Biochemist: The target is ACL146Cp from Saccharomycetales: MSAEQVATKYTQLQGELEELVVTRQKLETQLQENKIVNEELQALQPETQVYKLTGGVLLPVEQEEAEGNVSKRLEFIEGEIRRCEQNIKQKQEEMEGARAALVKLRG

The starting antibody Fv, numbered sequentially along each chain, is: VH: EVQLVQSGAEVKKPGESLKISCKGSGYSGDFDVDGWVRQMPGKGLEWMGIIGDDLGFTRYSPSFQGQVTISADKSITTAYLQWSSLKASDTAMYYCARSDSVSRPDFAHWGQGTLVTVSS VL: DIVMTQTPLSSPVTLGQPASISCRSSQSLVDDGGMTYFYWLQQRPGQPPRLLIYEVSKRASGVPDRFSGSGAGTDFTLKISRVEAEDVGVYYCMQDVSTTITFGGGTKVEIK

Co-folded model of the target and the binder:
């Protein structure tokens, strides 16, 4: 690989890393929002009726179903955050390899 | 039992728009993760992207980023794949898939496919 | 992107005999927690793909026990202990470690 090709790869990796970081930040915000919702659902008294907005209509839903829905949403968000974190780590390792290769090619 | 029913085959000309659908049934109606896969005639499988429909979160393959739009309407349990301007190279079978695991797309359930033919 | 390389491209097999399909990834499919995100799909003629194996070796619901997956790291194998007529089709490996899900090129299993 030429020095120019390695430098181009480094720049591409940097852009990809930046996108992953932005994505992770957005997912973290959604995580905090849904944790608050989950805490509120768990604090409800058993007689409190919960509703779900479906197609512009409020439909009654059991507390257990609502809790299950939010739990699944949290699981998805946490999974996508883990994916971002692992890919950020991988991209940082690839970038360090490219940086080291550039030093050798220019040195 | 989860079932995914896709919209019917389409015959289009280059430059036309198209929106195909994937309607789910037979599940609890909670949070869904839906994905789209392309299969060009006689070729293998290509992942296009996924959507977490409650969140509006999408993740696209770099090859399809900016080329298609993945969306969903949770009120009717339907996911969509949309082109603003079709090309002849978009001629393919398109599958929707849904995962059992919400933390990772495992594509446990598949629609029957929608054949899109784009020719002049 | 992670490249998934399948061999063979075509595997003609006599009914009742075993078949073995290999998939090699261009990098490790193991996450920081030690989980391996590797899958096998089956596509019968004229049908959509079907999940066959997840997490390297776990059979999806309704998959007969004649299908088994094995492997680690970058090398994975799908085995069919005794091929039946319904097993004809194309088999794809898939990874879900990177931000882009990728598939192998496919291996056609057919009866000779």
């Amino acid at each position: 690989m030429s020095a120019e090709q390695v430098a181009t790869k480094y720049t591409q990796l940097q852009g990809e890393l930046e996108e992953l970081v932005v994505t992770r930040q957005k997912l973290e915000t959604q995580l905090q929002e849904n944790k608050i919702v989950n805490e509120e659902l768990q604090a409800l008294q058993p007689e409190t009726q919960v509703y779900k907005l479906t197609g512009g209509v409020l439909l009654p839903v059991e507390q257990e179903e609502a809790e299950g829905n939010v739990s699944k949403r949290l699981e998805f968000i946490e999974g996508e955050i883990r994916r971002c974190e692992q890919n950020i780590k991988q991209k940082q390792e690839e970038m360090e390899g490219a940086r080291a290769a550039l030093v050798k090619l220019r040195g | 039992e989860v079932q995914l029913v896709q919209s019917g085959a389409e015959v289009k000309k280059p430059g036309e728009s198209l929106k195909i659908s994937c309607k789910g049934s037979g599940y609890s109606g909670d949070f869904d993760v839906d994905g789209w896969v392309r299969q060009m005639p006689g070729k293998g499988l290509e992942w296009m992207g996924i959507i977490g429909d409650d969140l509006g979160f999408t993740r696209y393959s770099p090859s399809f980023q900016g080329q298609v739009t993945i969306s969903a309407d949770k009120s009717i349990t339907t996911a969509y794949l949309q082109w603003s301007s079709l090309k002849a190279s978009d001629t393919a079978m398109y599958y929707c898939a849904r995962s059992d695991s919400v933390s990772r797309p495992d594509f446990a359930h598949w629609g029957q496919g929608t054949l899109v033919t784009v020719s002049s | 992107d992670i490249v998934m390389t399948q061999t063979p491209l075509s595997s003609p097999v006599t009914l009742g005999q075993p078949a073995s399909i290999s998939c090699r990834s261009s990098q490790s499919l193991v996450d920081d927690g030690g989980m391996t995100y590797f899958y096998w799909l089956q596509q019968r003629p004229g049908q959509p793909p079907r999940l066959l194996i997840y997490e390297v070796s776990k059979r999806a619901s309704g998959v007969p026990d004649r299908f088994s997956g094995s492997g680690a790291g970058t090398d994975f194998t799908l085995k069919i202990s005794r091929v039946e007529a319904e097993d004809v089709g194309v088999y794809y490996c898939m990874q879900d470690v990177s931000t882009t899900i990728t598939f192998g090129g496919g291996t056609k299993v057919e009866i000779k």

All structures here are computed, so every effect on binding is a prediction, not a measurement.

What does VH F31M do in the first trial?

Structural biologist: The modelled interaction gets much weaker. VH Phe31 in CDR-H1 rests against target Lys72 and Phe76, and a flexible methionine may be a poor substitute for its flat ring. The variant cannot be placed reliably, so its contacts are unknown.

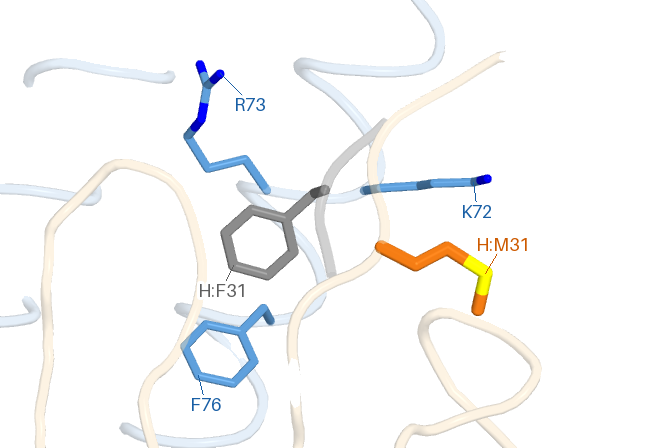
VH F31M overlaid on the earlier pose, with the old side chain gray, the new one orange, and target Lys72, Arg73 and Phe76 blue. Only one of the repeated predictions is pictured each time, with dashes for its possible hydrogen bonds; some don't hold up in repeat predictions, and the text doesn't count them.

Biochemist: What about VH D54E + VL T99N?

Structural biologist: This also greatly weakens the modelled interaction, leaving no trustworthy pose. Originally, VH Asp54 forms a salt bridge with target Arg73, and VL Thr99 touches target Asn87. Either substitution could be responsible.

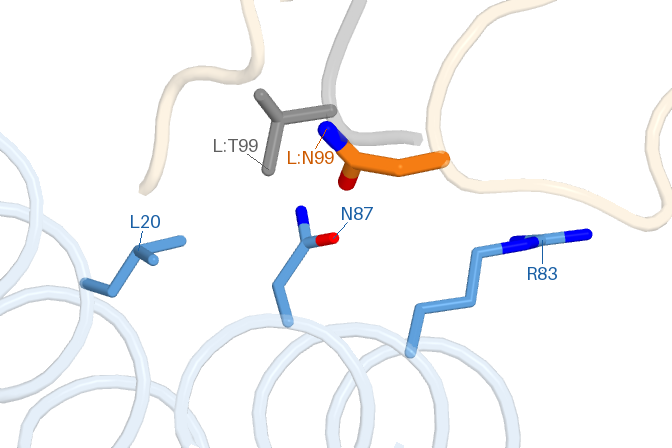
VL T99N beside target Leu20, Arg83 and Asn87.

Biochemist: And VH D54Y alone?

Structural biologist: The modelled interaction is weaker than the starting design's. Tyrosine has no negative charge to pair with target Arg73, a plausible cause, although the new pose is uncertain.

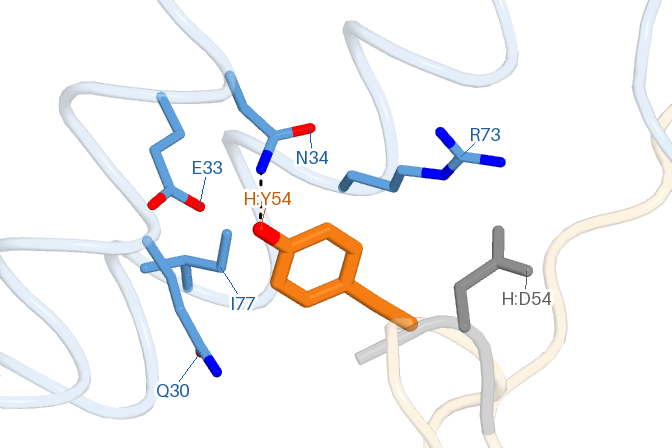
VH D54Y near target Gln30, Glu33 and Arg73.

Biochemist: How does VL S98Q fare?

Structural biologist: It strengthens the modelled interaction and becomes the current lead. In CDR-L3, serine's backbone hydrogen bond to target Arg83 gives way to glutamine lying against target Gln86 and Asn87. The longer polar side chain may suit those amides. Elsewhere, VH Ser103 gains a backbone hydrogen bond to target Arg83, while VL Gln27 and VL Asp31 meet target Gln90 and Gln86, respectively.

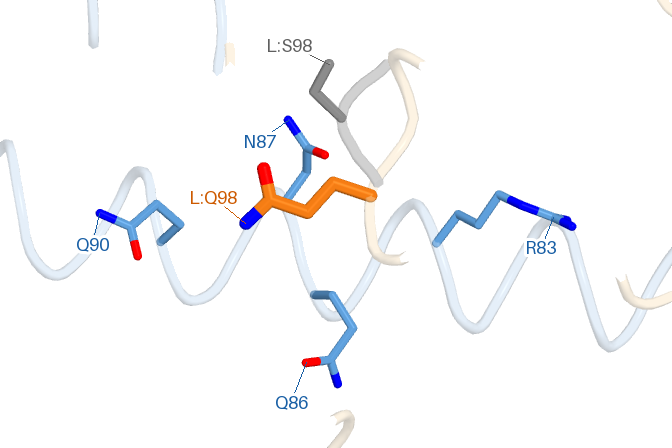
VL S98Q with target Arg83, Gln86, Asn87 and Gln90.

Biochemist: What happens with VL D31Q?

Structural biologist: The modelled interaction weakens. The CDR-L1 aspartate sits against target Gln86, whereas glutamine only grazes it. VL Asp32 loses its hydrogen bond to that residue, and the new VH Ser103 and VL Gln27 contacts disappear, suggesting a disturbance beyond the substituted position.

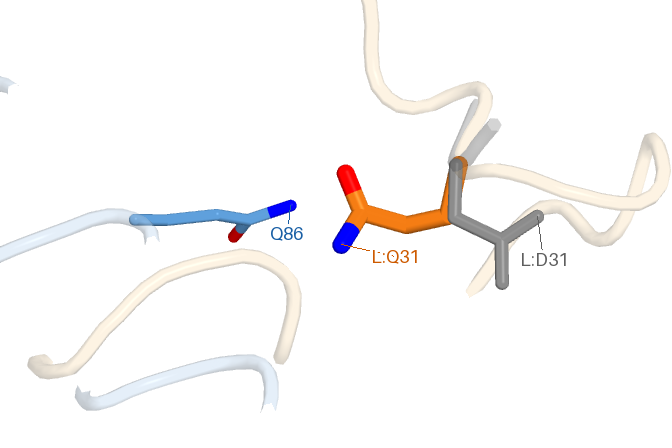
VL D31Q by target Gln86, with the old binder overlaid on the new pose.

Biochemist: And VH R104S + VL T100P?

Structural biologist: That pair gives a far weaker modelled interaction, with no dependable pose. In the current lead, VH Arg104 merely brushes target Arg83 and VL Thr100 has no consistent contact, so direct contacts explain little. Proline might distort CDR-L3, but its effect is not isolated.

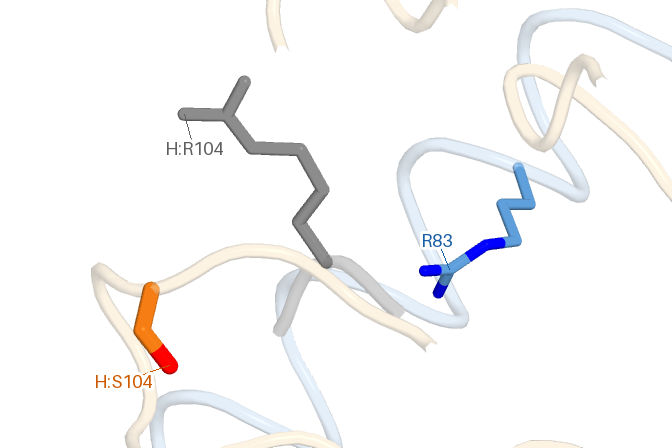
VH R104S overlaid on the earlier pose, near target Arg83.

Biochemist: What does VH F57W do?

Structural biologist: It makes the modelled interaction weaker. The CDR-H2 phenylalanine nestles among target Thr23, Leu27, Phe76 and Glu80. Tryptophan trades target Thr23 for Lys26 and hydrogen-bonds to target Gln30 as the pose shifts. Contacts form elsewhere, but VH Phe31 and VH Leu55 both lose target Phe76, and the latter also loses target Ile77. That lost hydrophobic packing may outweigh the gains.

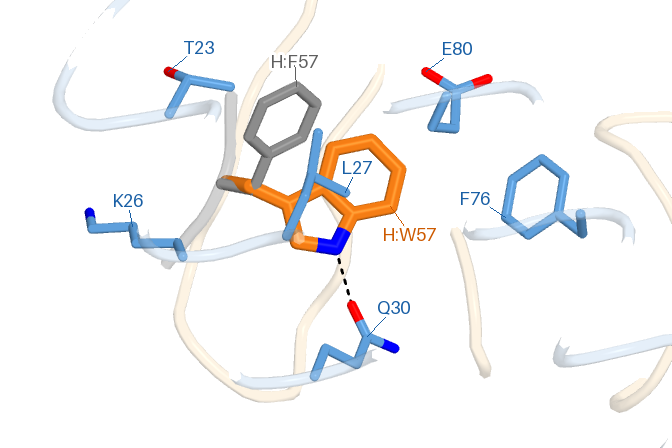
VH F57W among target Lys26, Leu27, Gln30 and Phe76, with the old binder overlaid on the new pose.

Biochemist: How about VH L55I + VL V97F?

Structural biologist: The modelled interaction gets stronger, and both join the current lead. VH Ile55 keeps leucine's contacts with target Arg73, Phe76 and Ile77, adding packing and a backbone hydrogen bond at target Gln30. Where valine only skimmed the target, VL Phe97 leans on target Gln86 and makes a backbone hydrogen bond to target Arg82. VL Asp31 and VL Asp32 lose their hold on target Gln86. Either substitution could supply the benefit.

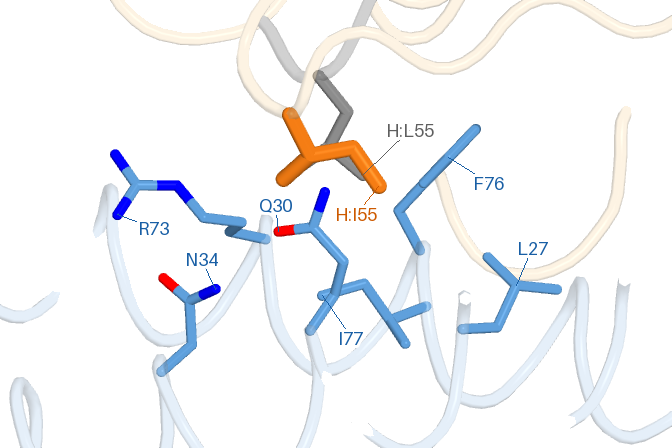
VH L55I with target Gln30, Arg73, Phe76 and Ile77.

Biochemist: What comes of VH S101A + VL F97I?

Structural biologist: The modelled interaction is about the same, so neither is kept. VH Ala101 gives up serine's faint contact with target Glu75. VL Ile97 still meets target Gln86 but lacks the backbone bond to target Arg82, which suggests that bond is dispensable.

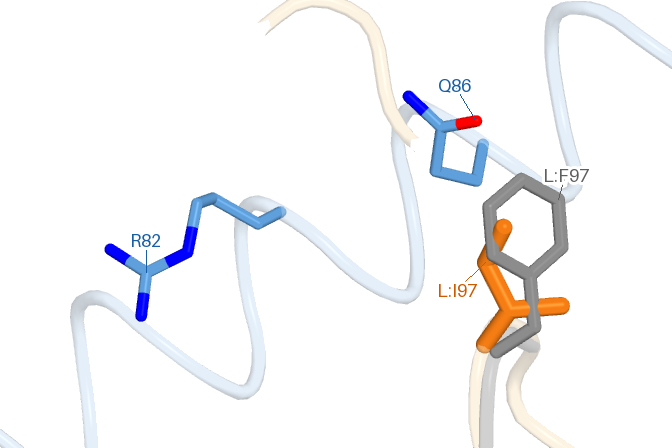
VL F97I beside target Arg82 and Gln86.

Biochemist: And VL F97P?

Structural biologist: Here the modelled interaction gets weaker. Proline makes a backbone hydrogen bond to target Arg83 but loses phenylalanine's contacts with target Arg82 and Gln86. VL Tyr37 also releases target Arg82, and VL Asp32 loses a salt bridge to target Lys89. The constrained backbone may reshape CDR-L3 and unsettle its neighbours.

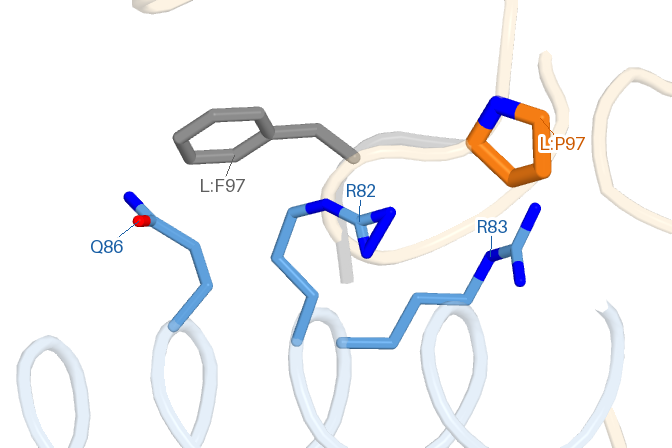
VL F97P with target Arg82, Arg83 and Gln86.

Biochemist: What is the effect of VL I101R?

Structural biologist: A stronger modelled interaction makes this the current lead. Isoleucine has no lasting target contact, while arginine reaches from CDR-L3 to form a salt bridge with target Glu80. It also lies along target Arg83, where a new salt bridge from VH Asp106 may offset the like charges. VH Arg59 gives up target Glu80, VH Asp30 switches from target Lys52 to Arg73, and VH Ile55 loses its bond to target Gln30. The gain probably reflects a rearranged charge network.

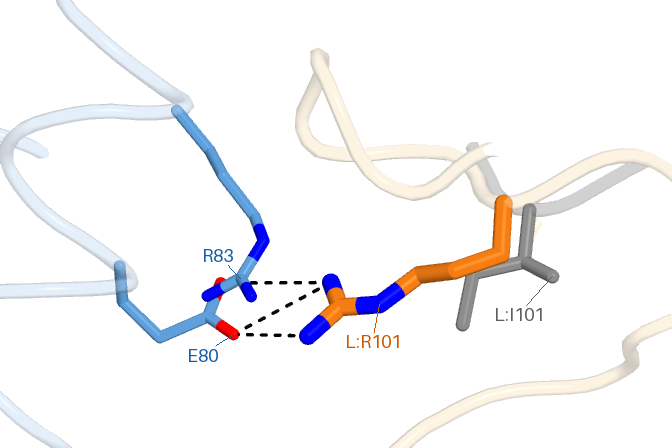
VL I101R beside target Glu80 and Arg83.

Biochemist: How does VH G29H + VL F97W turn out?

Structural biologist: The modelled interaction comes out weaker. Unlike glycine, VH His29 engages target Asn69 and Lys72, and VL Trp97 keeps target Gln86 while adding Gln90. These extra contacts do not explain the decline. VH Arg98 approaches the similarly charged target Lys72, but the cause remains unclear.

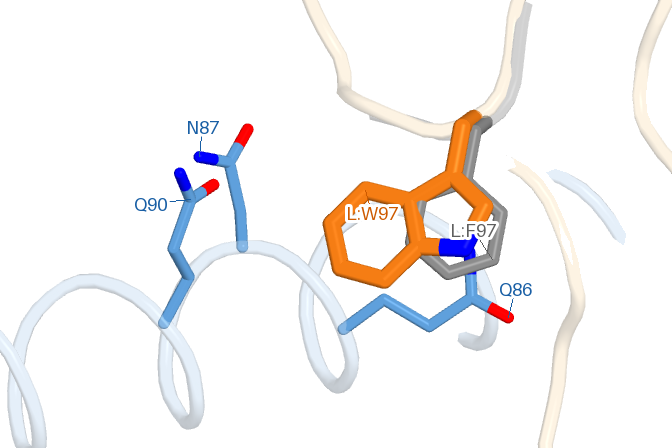
VL F97W with target Gln86, Asn87 and Gln90.

Biochemist: What about VL T99S?

Structural biologist: It weakens the modelled interaction. Threonine fits against target Arg83 and Cys84, with both backbone and side-chain hydrogen bonds to target Asn87. Serine retains only the backbone bond, although VL Gln27 gains a hydrogen bond to target Gln90. Threonine's methyl group probably provides packing and orients the hydroxyl.

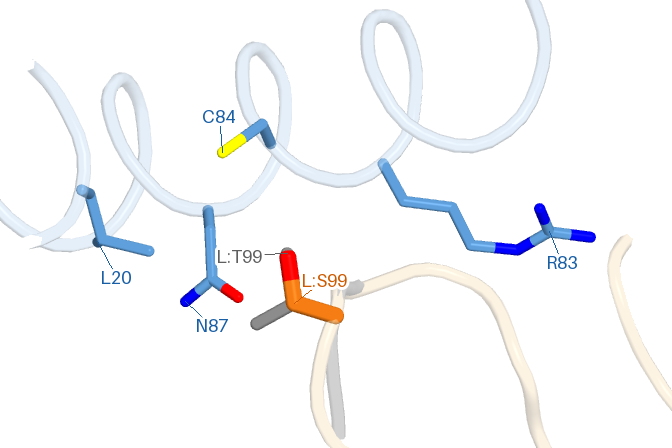
VL T99S among target Leu20, Arg83, Cys84 and Asn87.

Biochemist: And VL Q98Y?

Structural biologist: The modelled interaction holds steady, so glutamine stays. Tyrosine extends the contact from target Asn87 to Gln86 and Gln90, but covering more of this polar surface seems to add little. VH Arg98 again nears target Lys72, this time without a net penalty.

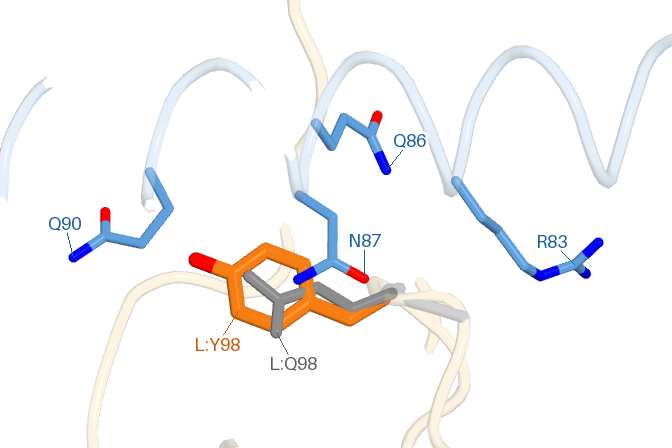
VL Q98Y beside target Gln86, Asn87 and Gln90.

Biochemist: What does VL Y37F + VL D96N give?

Structural biologist: It leaves the modelled interaction essentially unchanged, and the current lead stands. VL Phe37 meets target Arg82 more fully than tyrosine does. VL Asn96 makes backbone hydrogen bonds to target Arg82 and Arg83, but the latter loses its salt bridges with VL Asp96 and VH Asp106. New contacts, including a salt bridge from VH Arg59 to target Glu19, may compensate.

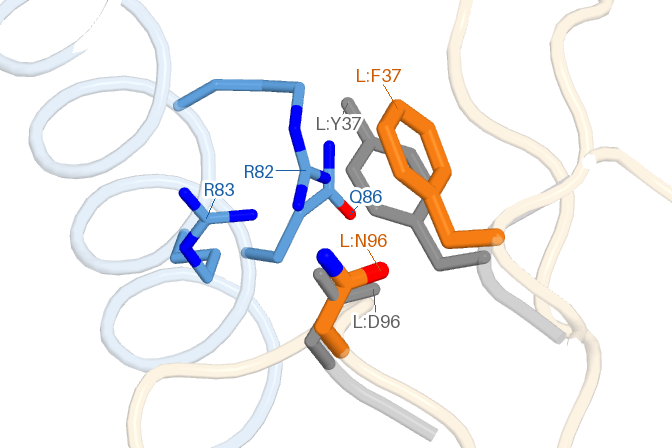
VL Y37F + VL D96N with target Arg82, Arg83 and Gln86.

Biochemist: How does VL F97L compare?

Structural biologist: The modelled interaction is comparable, and phenylalanine remains. Leucine still rests on target Gln86, though without the backbone hydrogen bond to it. An aromatic ring appears unnecessary here.

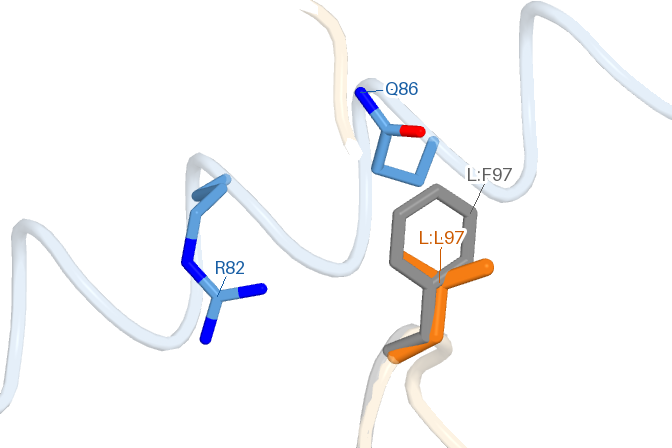
VL F97L near target Arg82 and Gln86.

Biochemist: What does VH F57W do on the current lead?

Structural biologist: This time the modelled interaction hardly changes, and the substitution is not kept. Tryptophan preserves phenylalanine's contacts with target Thr23, Leu27, Phe76 and Glu80. Given the earlier shift in pose, tolerance for the larger ring seems to depend on the surrounding interface.

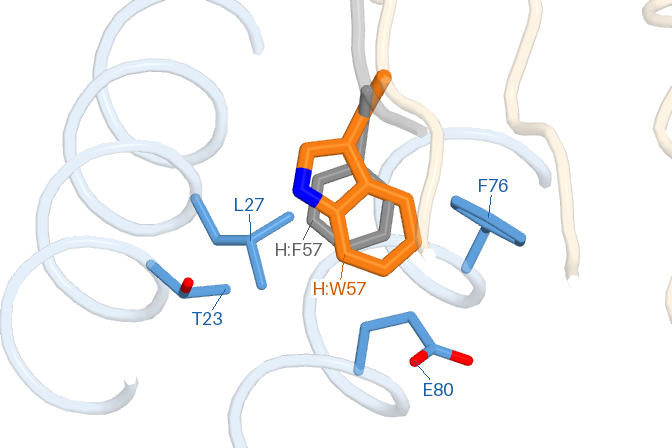
VH F57W among target Thr23, Leu27, Phe76 and Glu80.

Biochemist: And VH S101K?

Structural biologist: The modelled interaction stays level, so serine is retained. Lysine in CDR-H3 lies against target Lys72, which serine only brushes, and VH Arg104 nears target Arg83. Repulsion between like charges may cancel the added packing.

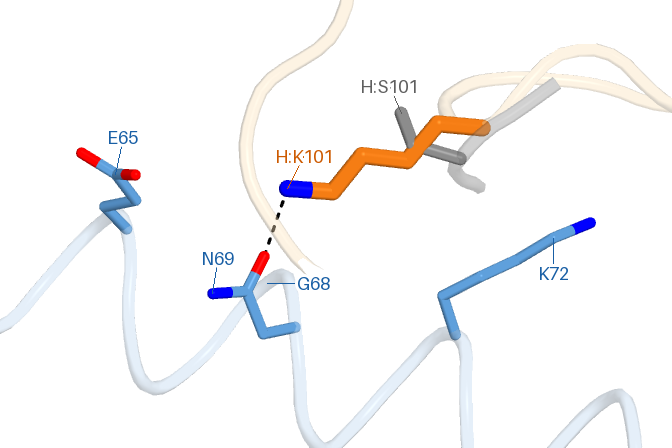
VH S101K with target Glu65, Asn69 and Lys72.

Biochemist: Which design is best overall?

Structural biologist: The one carrying VH L55I + VL V97F + VL S98Q + VL I101R. Its modelled interaction is far stronger than the starting design's, and its interface is predicted with confidence: VH: EVQLVQSGAEVKKPGESLKISCKGSGYSGDFDVDGWVRQMPGKGLEWMGIIGDDIGFTRYSPSFQGQVTISADKSITTAYLQWSSLKASDTAMYYCARSDSVSRPDFAHWGQGTLVTVSS VL: DIVMTQTPLSSPVTLGQPASISCRSSQSLVDDGGMTYFYWLQQRPGQPPRLLIYEVSKRASGVPDRFSGSGAGTDFTLKISRVEAEDVGVYYCMQDFQTTRTFGGGTKVEIK

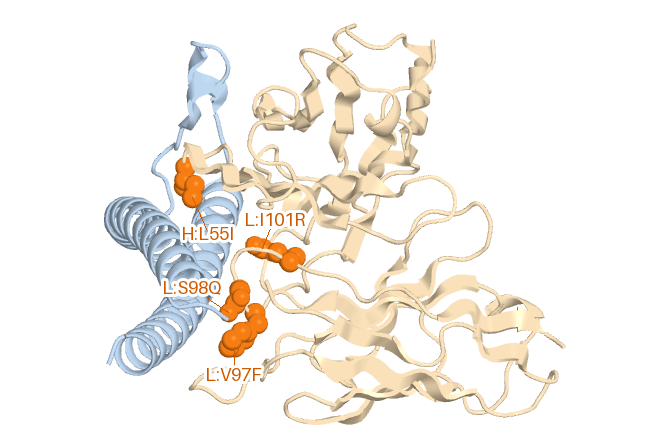
The final complex, with the target pale blue, the binder pale orange and the substituted side chains as orange spheres.

Biochemist: So what does this target want from a binder?

Structural biologist: The predictions favor hydrophobic packing around target Leu27, Phe76 and Ile77, supplied by VH Ile55 and the aromatic VH Phe57. Beside that patch they favor complementary charges: VH Asp30 and VH Asp54 for target Arg73, and VL Arg101 for target Glu80. VL Asp96 and VH Asp106 pair with target Arg83, although those bridges appear replaceable.

Around target Gln86 and Asn87, they favor a hydrophobic residue such as phenylalanine or leucine at VL 97, glutamine or tyrosine at VL 98, and threonine at VL 99.

They argue against methionine at VH 31, tyrosine at VH 54, glutamine at VL 31 and proline at VL 97, as well as VH R104S + VL T100P. Extra bulk is no general remedy, since none of the variants introducing tryptophan improves predicted binding.